Client: The target is AlkB, an alpha-ketoglutarate-dependent dioxygenase from Klebsiella. Its sequence, possibly just one domain, is: PLFRELAADAAAASGFARFTPDACLINRYQPGTKLSLHQDKDEQNLRAPIVSVSLGLPAIFQFGGLRRNDPLQRVLLEHGDVVVWGGESRLFYHGIQPLKEGIHPATGGCRYNLTFRLAGNKE

The starting design is a 66-residue minibinder: MPPIELPLRLRRPIGPGDDPANAALVVFRVPLDERQDRALLDELREMAAQGERVGDDQAVPVRLNQ

Predicted starting complex, target first:
Amino acid sequence: PLFRELAADAAAASGFARFTPDACLINRYQPGTKLSLHQDKDEQNLRAPIVSVSLGLPAIFQFGGLRRNDPLQRVLLEHGDVVVWGGESRLFYHGIQPLKEGIHPATGGCRYNLTFRLAGNKE
Amino acid sequence: MPPIELPLRLRRPIGPGDDPANAALVVFRVPLDERQDRALLDELREMAAQGERVGDDQAVPVRLNQ
């Protein structure tokens, strides 16, 4: 449960106490892989944050606003980076630019991203 | 394994003039050594094995039991 503890601790340090994610999406990126600009809006509880853990090759993370054409901030995410967003930014558009070639000692020629979220209950 | 530290790397506000405490994006840089790398990658592998592949993409959704 190392990742769950990490996600909860990062969320708490960012102002989101008691974040208990019920879902994780694991993405593997190879050179040239990208993730087009999008929103994470399919969850029932939008007051919970998103916590993203990056391992391996660096990737340029794009982070915009509520509108698709809002200006983008670009952040180079590297091995061991943990990203938290939520509250007013919970529905902001975001993406990953195409991954550059490289080798990381821990992961080889790829990047992994684990995205923790509270997806909601089934009743 | 020792507790993982969460040093702050950056904090981005929502817009100009916003309260810095209300950051839109917070990034921590965890200083991982080889042992911690191995432990995290082993857990990632175990989590991915529990997940169900979705379509043709490289994504593996994993439900976290409570």

Where does it sit?

Consultant: Binder strands 2 and 4 pair with two target strand edges, around V82 and C24 respectively. The binder's helix covers a nonpolar patch that includes target F3, I26 and L114. Every structure and outcome here is computed, with nothing measured at the bench.

Client: The first change to the binder is L40F, at a helix leucine resting on target L2 and F3. Would it tighten or loosen the predicted grip?

Consultant: Neither, likely. The ring keeps both contacts and also reaches target L6, so the spot seems to accept a larger nonpolar group without rewarding it. The starting design remains the running best.

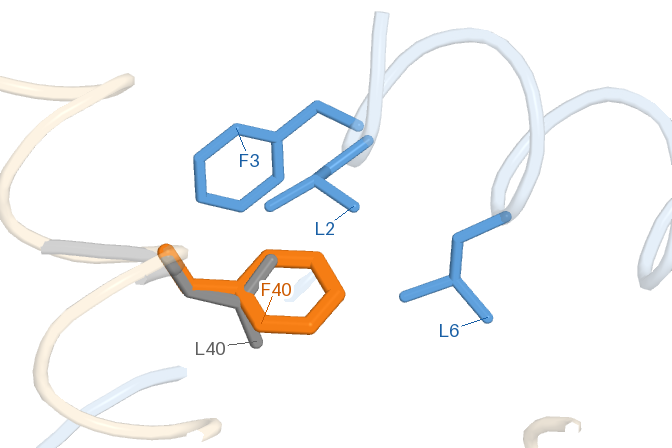
L40F beside target L2, F3 and L6, with the old side chain gray, the new one orange and target residues blue. Each close-up shows one of several predicted models, with close polar atoms joined by dashes; the text goes by what most predictions agree on, which may be fewer bonds.

Client: In strand 4, binder V60 pairs with the backbone of target I26, and binder P61 touches target L25. Compare the V60L and P61F variant with the running best: which is predicted to bind more tightly?

Consultant: The variant, so both changes carry forward. Binder L60 keeps the pairing and F61 covers target A23 as well as L25, although binder Q58 loses its backbone bond to target R28. Replacing proline may suit the strand and bury more surface, but neither change is isolated.

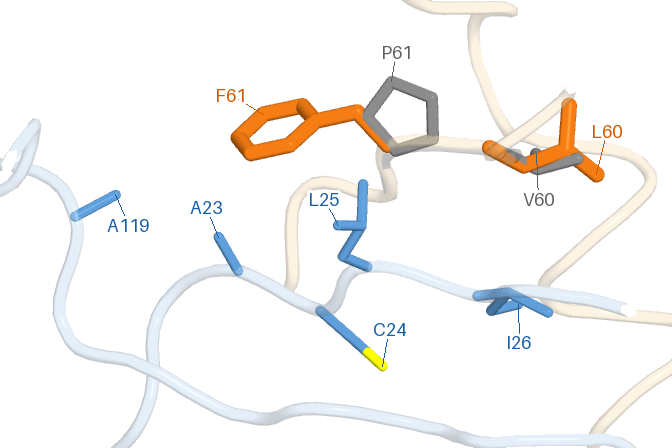
V60L and P61F near target A23, C24, L25 and I26.

Client: Binder P2 has no lasting target contact, and A39 only grazes target L2. Is P2E with A39N expected to enhance or reduce affinity?

Consultant: It is expected to do neither, and the running best stays. Binder E2 remains free and N39 still just brushes target L2. Both probably lie too far out for added polarity to matter.

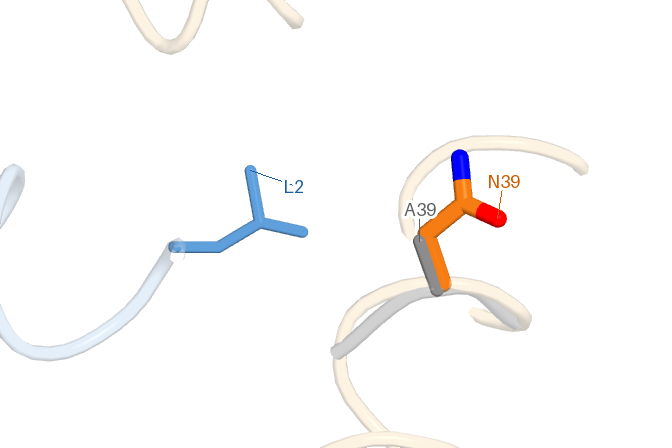
A39N beside target L2.

Client: Binder L44 nestles among target F3, I26, Y112 and L114, while binder F61 covers target A23 and L25. In which direction do L44A and F61P shift predicted affinity?

Consultant: Sharply downward, so neither is kept. Alanine reaches only target F3, and proline gives up target A23. Shortening the leucine probably leaves a hydrophobic hollow under the helix, though undoing P61F may share the blame.

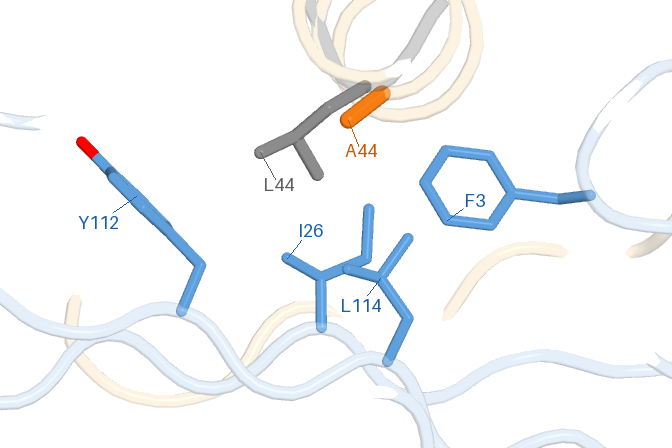
L44A among target F3, I26, Y112 and L114.

Client: Binder A21 sits in a loop with no regular target contact. Would A21R tighten or loosen the modelled grip?

Consultant: Probably neither, and it is set aside. The arginine only skims target S14, apparently too little to matter.

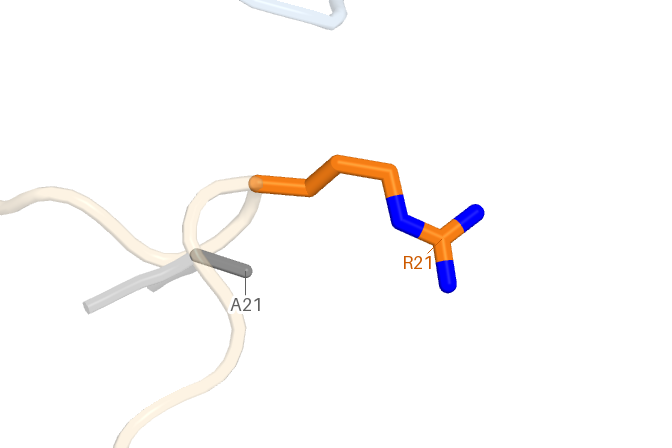
A21R, with no target residue near enough to draw.

Client: On the helix, binder L41 lies against target A106 and T107. Which is predicted to bind more tightly, L41V or the running best?

Consultant: They look equivalent, so leucine stays. The shorter valine holds target A106 and lets go of T107, suggesting that the latter contact contributes little.

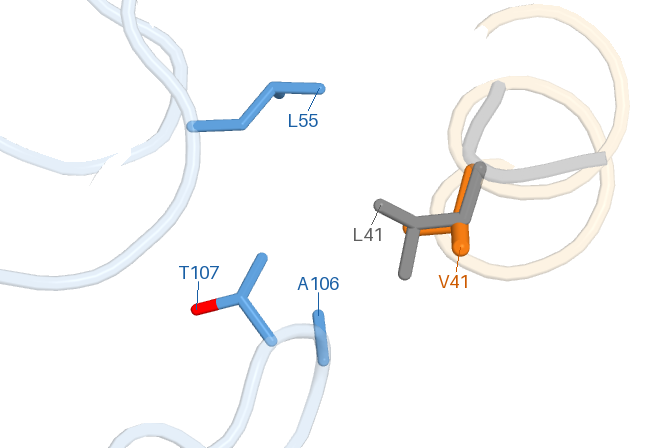
L41V near target L55, A106 and T107.

Client: Binder V54 grazes target L25. Binder L64 contacts target R4, P21 through C24, and F116, with a backbone bond to D22. Is V54I with L64R expected to enhance or reduce affinity?

Consultant: It is expected to reduce it, and the pair is dropped. Binder I54 remains marginal, while R64 holds no stable contact at all. A charged group probably suits this largely nonpolar site poorly, though the trial does not separate the changes.

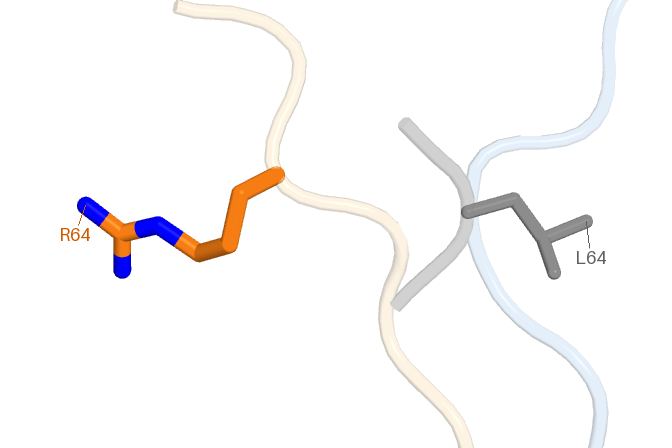
L64R, with the old binder overlaid on the new pose and no target residue near enough to draw.

Client: Binder L10 lightly touches target V75, as binder A48 does target I26. Which way do L10Y and A48P move predicted affinity?

Consultant: Downward, so the running best stands. Tyrosine settles onto target V75, but proline makes no lasting contact and binder M47 loses target F116. Proline lacks the backbone hydrogen that a helix uses, so it may distort this one, although the tyrosine could also be at fault.

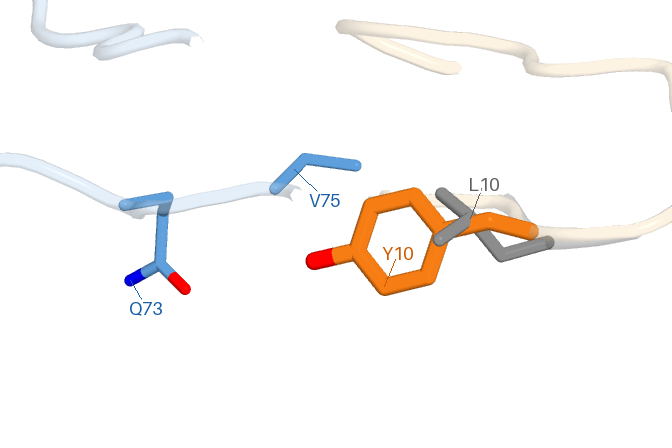
L10Y beside target Q73 and V75.

Client: Now A21R comes with R29S. Binder A21 has no regular partner, while R29 in strand 2 forms salt bridges with target E78 and D81. Would the pair tighten or loosen the predicted grip?

Consultant: Tighten it, and both join the running best. Binder S29 hydrogen-bonds to target D81, and binder R21 lies against target S14 and G15. Contacts near the binder's N-terminus also shift, with its I4 and L8 meeting the target's first helix. Since A21R alone is neutral, the gain seems to need R29S, by itself or in combination, despite the lost salt bridges.

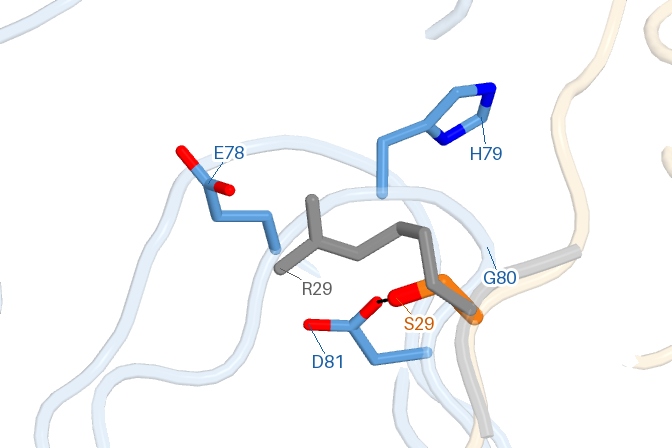
R29S near target E78, H79, G80 and D81.

Client: Binder S29 bonds to target D81, and binder L64 touches target P21, D22, A23 and F116. Compare S29H plus L64K with the running best: which has the tighter modelled binding?

Consultant: The running best does, and it stays. Histidine keeps the bond to target D81 and adds G80, but lysine retains only the backbone bond to target D22. Losing the leucine's packing is the likelier cause.

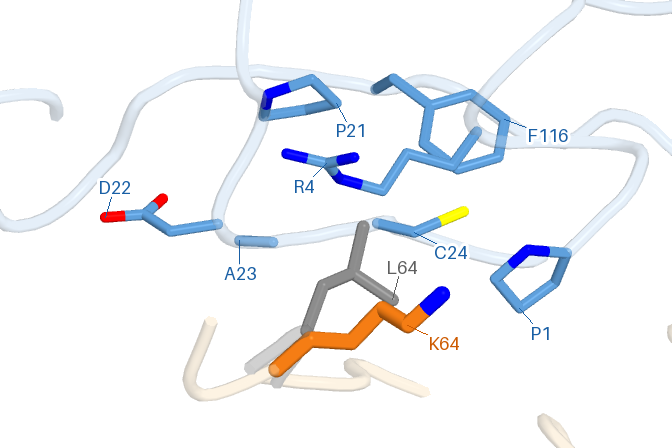
L64K near target P21, D22, A23 and F116.

Client: Next are S29Y, at that same partner of target D81, and E43Y. Binder E43 touches target P1, L2 and F3, hydrogen-bonding to the backbone of the last two. Is the pair expected to enhance or reduce affinity?

Consultant: A reduction is expected, so neither is kept. Binder Y29 touches target D81 without bonding to it, and binder Y43 touches target P1 and F3 but loses both hydrogen bonds. Glutamate probably caps the start of the target helix, a job tyrosine does poorly, though either change could contribute.

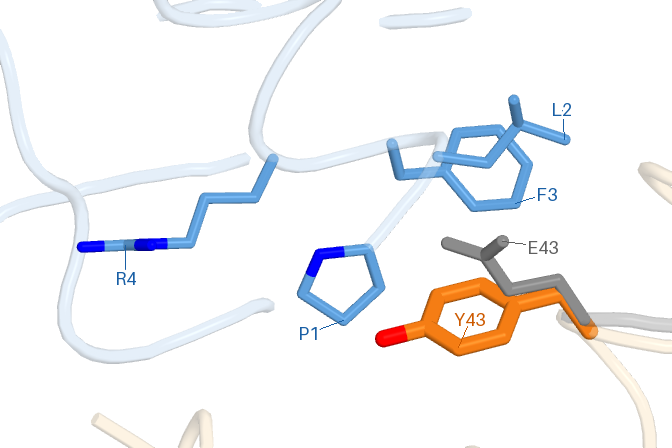
E43Y beside target P1, L2, F3 and R4.

Client: With binder L64 still against target P21, D22, A23 and F116, in which direction does L64F shift predicted affinity?

Consultant: Likely neither, so leucine remains. Phenylalanine trades target P21 for R4 and C24 and keeps the rest, including the backbone bond. Another substantial nonpolar side chain appears to serve equally well.

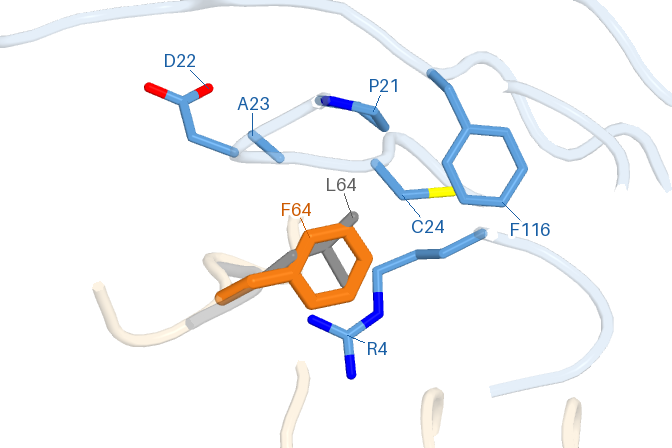
L64F among target R4, P21, D22, A23, C24 and F116.

Client: Binder V30 pairs with the backbone of target G80, and binder A59 rests on target L25. Would V30H with A59T tighten or loosen the computed grip?

Consultant: Loosen it greatly, and both are discarded. Histidine keeps the pairing and presses on target G80, while threonine hydrogen-bonds to target N27. These contacts do not explain the drop. A bulky, polar ring may fit badly beside target L6 and V82.

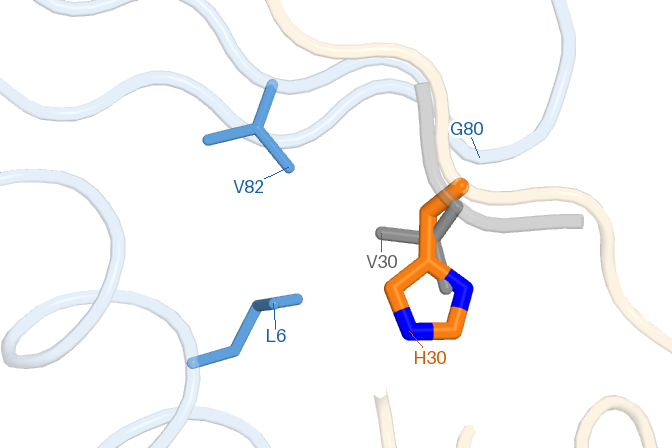
V30H near target L6, G80 and V82.

Client: L64Q alone replaces the leucine lying on target P21, D22, A23 and F116. Which is predicted to bind more tightly, this variant or the running best?

Consultant: The running best, which stays. Glutamine keeps the backbone bond but touches only target D22. As a lone change, it is the clearest sign that this position needs nonpolar packing, and it agrees with the arginine and lysine trials.

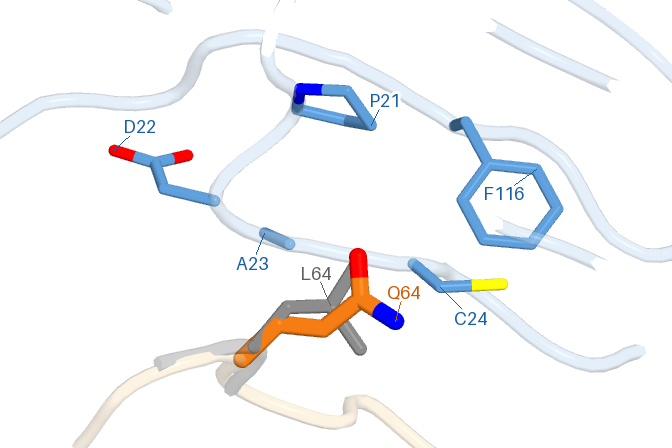
L64Q near target P21, D22, A23, C24 and F116.

Client: Binder Q58, in strand 4, currently has no stable target contact. Is Q58S expected to enhance or reduce affinity?

Consultant: Neither is expected, so glutamine stays. Serine only brushes target I26 and R28, suggesting that little depends on this side chain.

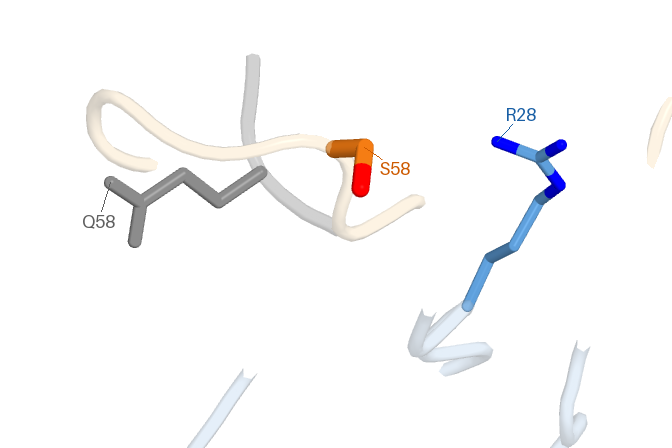
Q58S beside target R28.

Client: Binder P13, in strand 1, also lacks a lasting contact. Which way does P13L move predicted affinity?

Consultant: Upward, making this the running best. Leucine has no regular target contact either, but binder R12 gains a hydrogen bond to the backbone of target R74, while binder S29 loses its bond to target D81. The benefit looks indirect: removing proline may let the strand settle better.

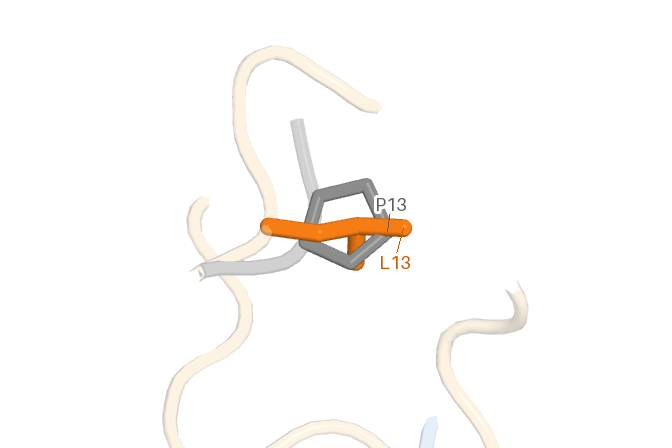
P13L, with no target residue close enough to show.

Client: Binder A59 rests on target L25. Would A59D tighten or loosen the predicted grip?

Consultant: Neither, likely, and alanine stays. Aspartate touches and hydrogen-bonds to target N27, while binder positions 59 and 61 both lose target L25, perhaps an even trade. This tolerance hints that histidine is the main problem in the V30H and A59T pair.

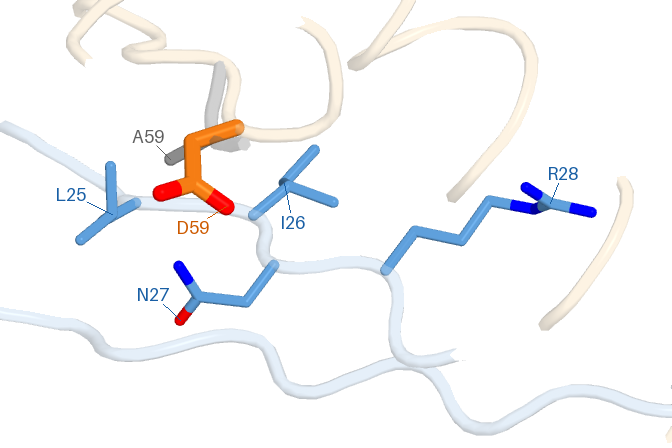
A59D near target L25, I26, N27 and R28.

Client: Binder L6 touches the target's own L6, and binder L25 sits among target F61, F63, V83 and W85. Compare L6F plus L25M with the running best: which is modelled to bind more tightly?

Consultant: The running best, so both leucines stay. Methionine keeps the same neighbours, but phenylalanine moves to target L2, and binder I4 and L8 lose contacts. The ring may displace that loop, or flexible methionine may fill its aromatic pocket less well.

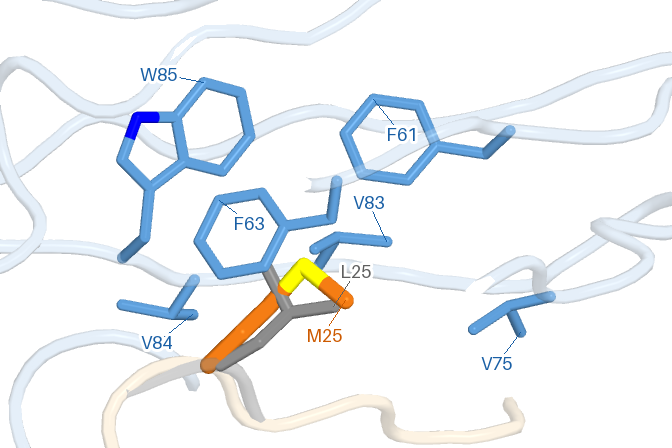
L25M among target F61, F63, V83 and W85.

Client: Binder L6 still touches target L6, and binder V30 pairs with target G80. Is L6I with V30L expected to enhance or reduce affinity?

Consultant: It is expected to reduce it, and neither carries forward. Binder L30 keeps the pairing and adds contacts with target L6, G80 and V82. However, binder I6 hardly reaches target L6, and binder L8 loses target L6 and V82. The larger residue at 30 may crowd out its neighbours, or isoleucine's branching may unsettle the loop.

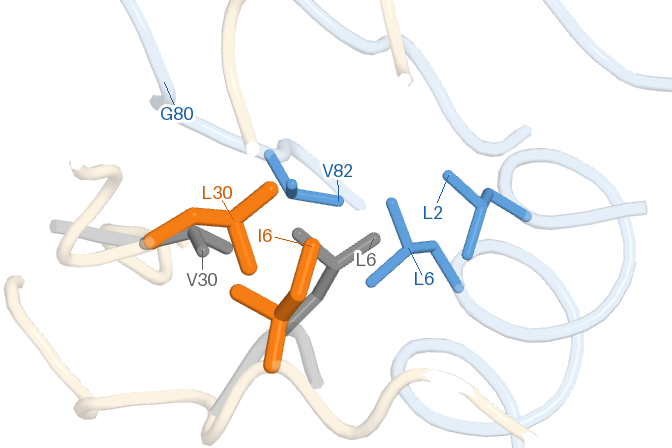
L6I and V30L near target L2, L6, G80 and V82.

Client: Which design is best overall?

Consultant: The one carrying P13L, A21R, R29S, V60L and P61F. It is predicted to bind far better than the start, and its interface is modelled with confidence. Its sequence is: MPPIELPLRLRRLIGPGDDPRNAALVVFSVPLDERQDRALLDELREMAAQGERVGDDQALFVRLNQ

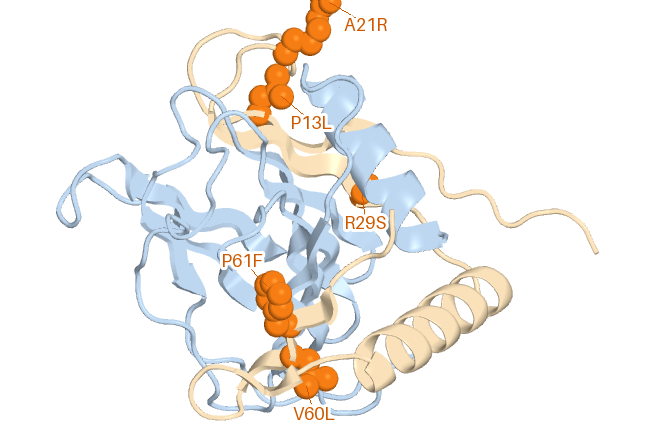
The whole final complex, with the target pale blue, the binder pale orange and side chains that differ from the start as orange spheres.

Client: So what does this target want from a binder?

Consultant: The predictions favor backbone pairing along both strand edges, supported by nonpolar packing. Binder V26, F28 and V30 pair with target V84, V82 and G80, while binder L60, V62 and L64 pair with target I26, C24 and D22.

The clearest side-chain preference is at binder position 64, for leucine or phenylalanine over polar or charged residues. Paired changes also suggest keeping binder L44 on its hydrophobic patch, L25 in its aromatic pocket, E43 as a helix cap, a compact valine at 30 and leucine at 6. Binder F61 alongside L60 is favored, as are a small serine at 29 alongside R21, and leucine over proline at 13.

The predictions argue against shrinking binder position 44, enlarging 30 or putting proline into the helix, though each warning rests on paired changes. They give little reward for extra contacts alone, especially where a new contact comes at the expense of neighbouring ones.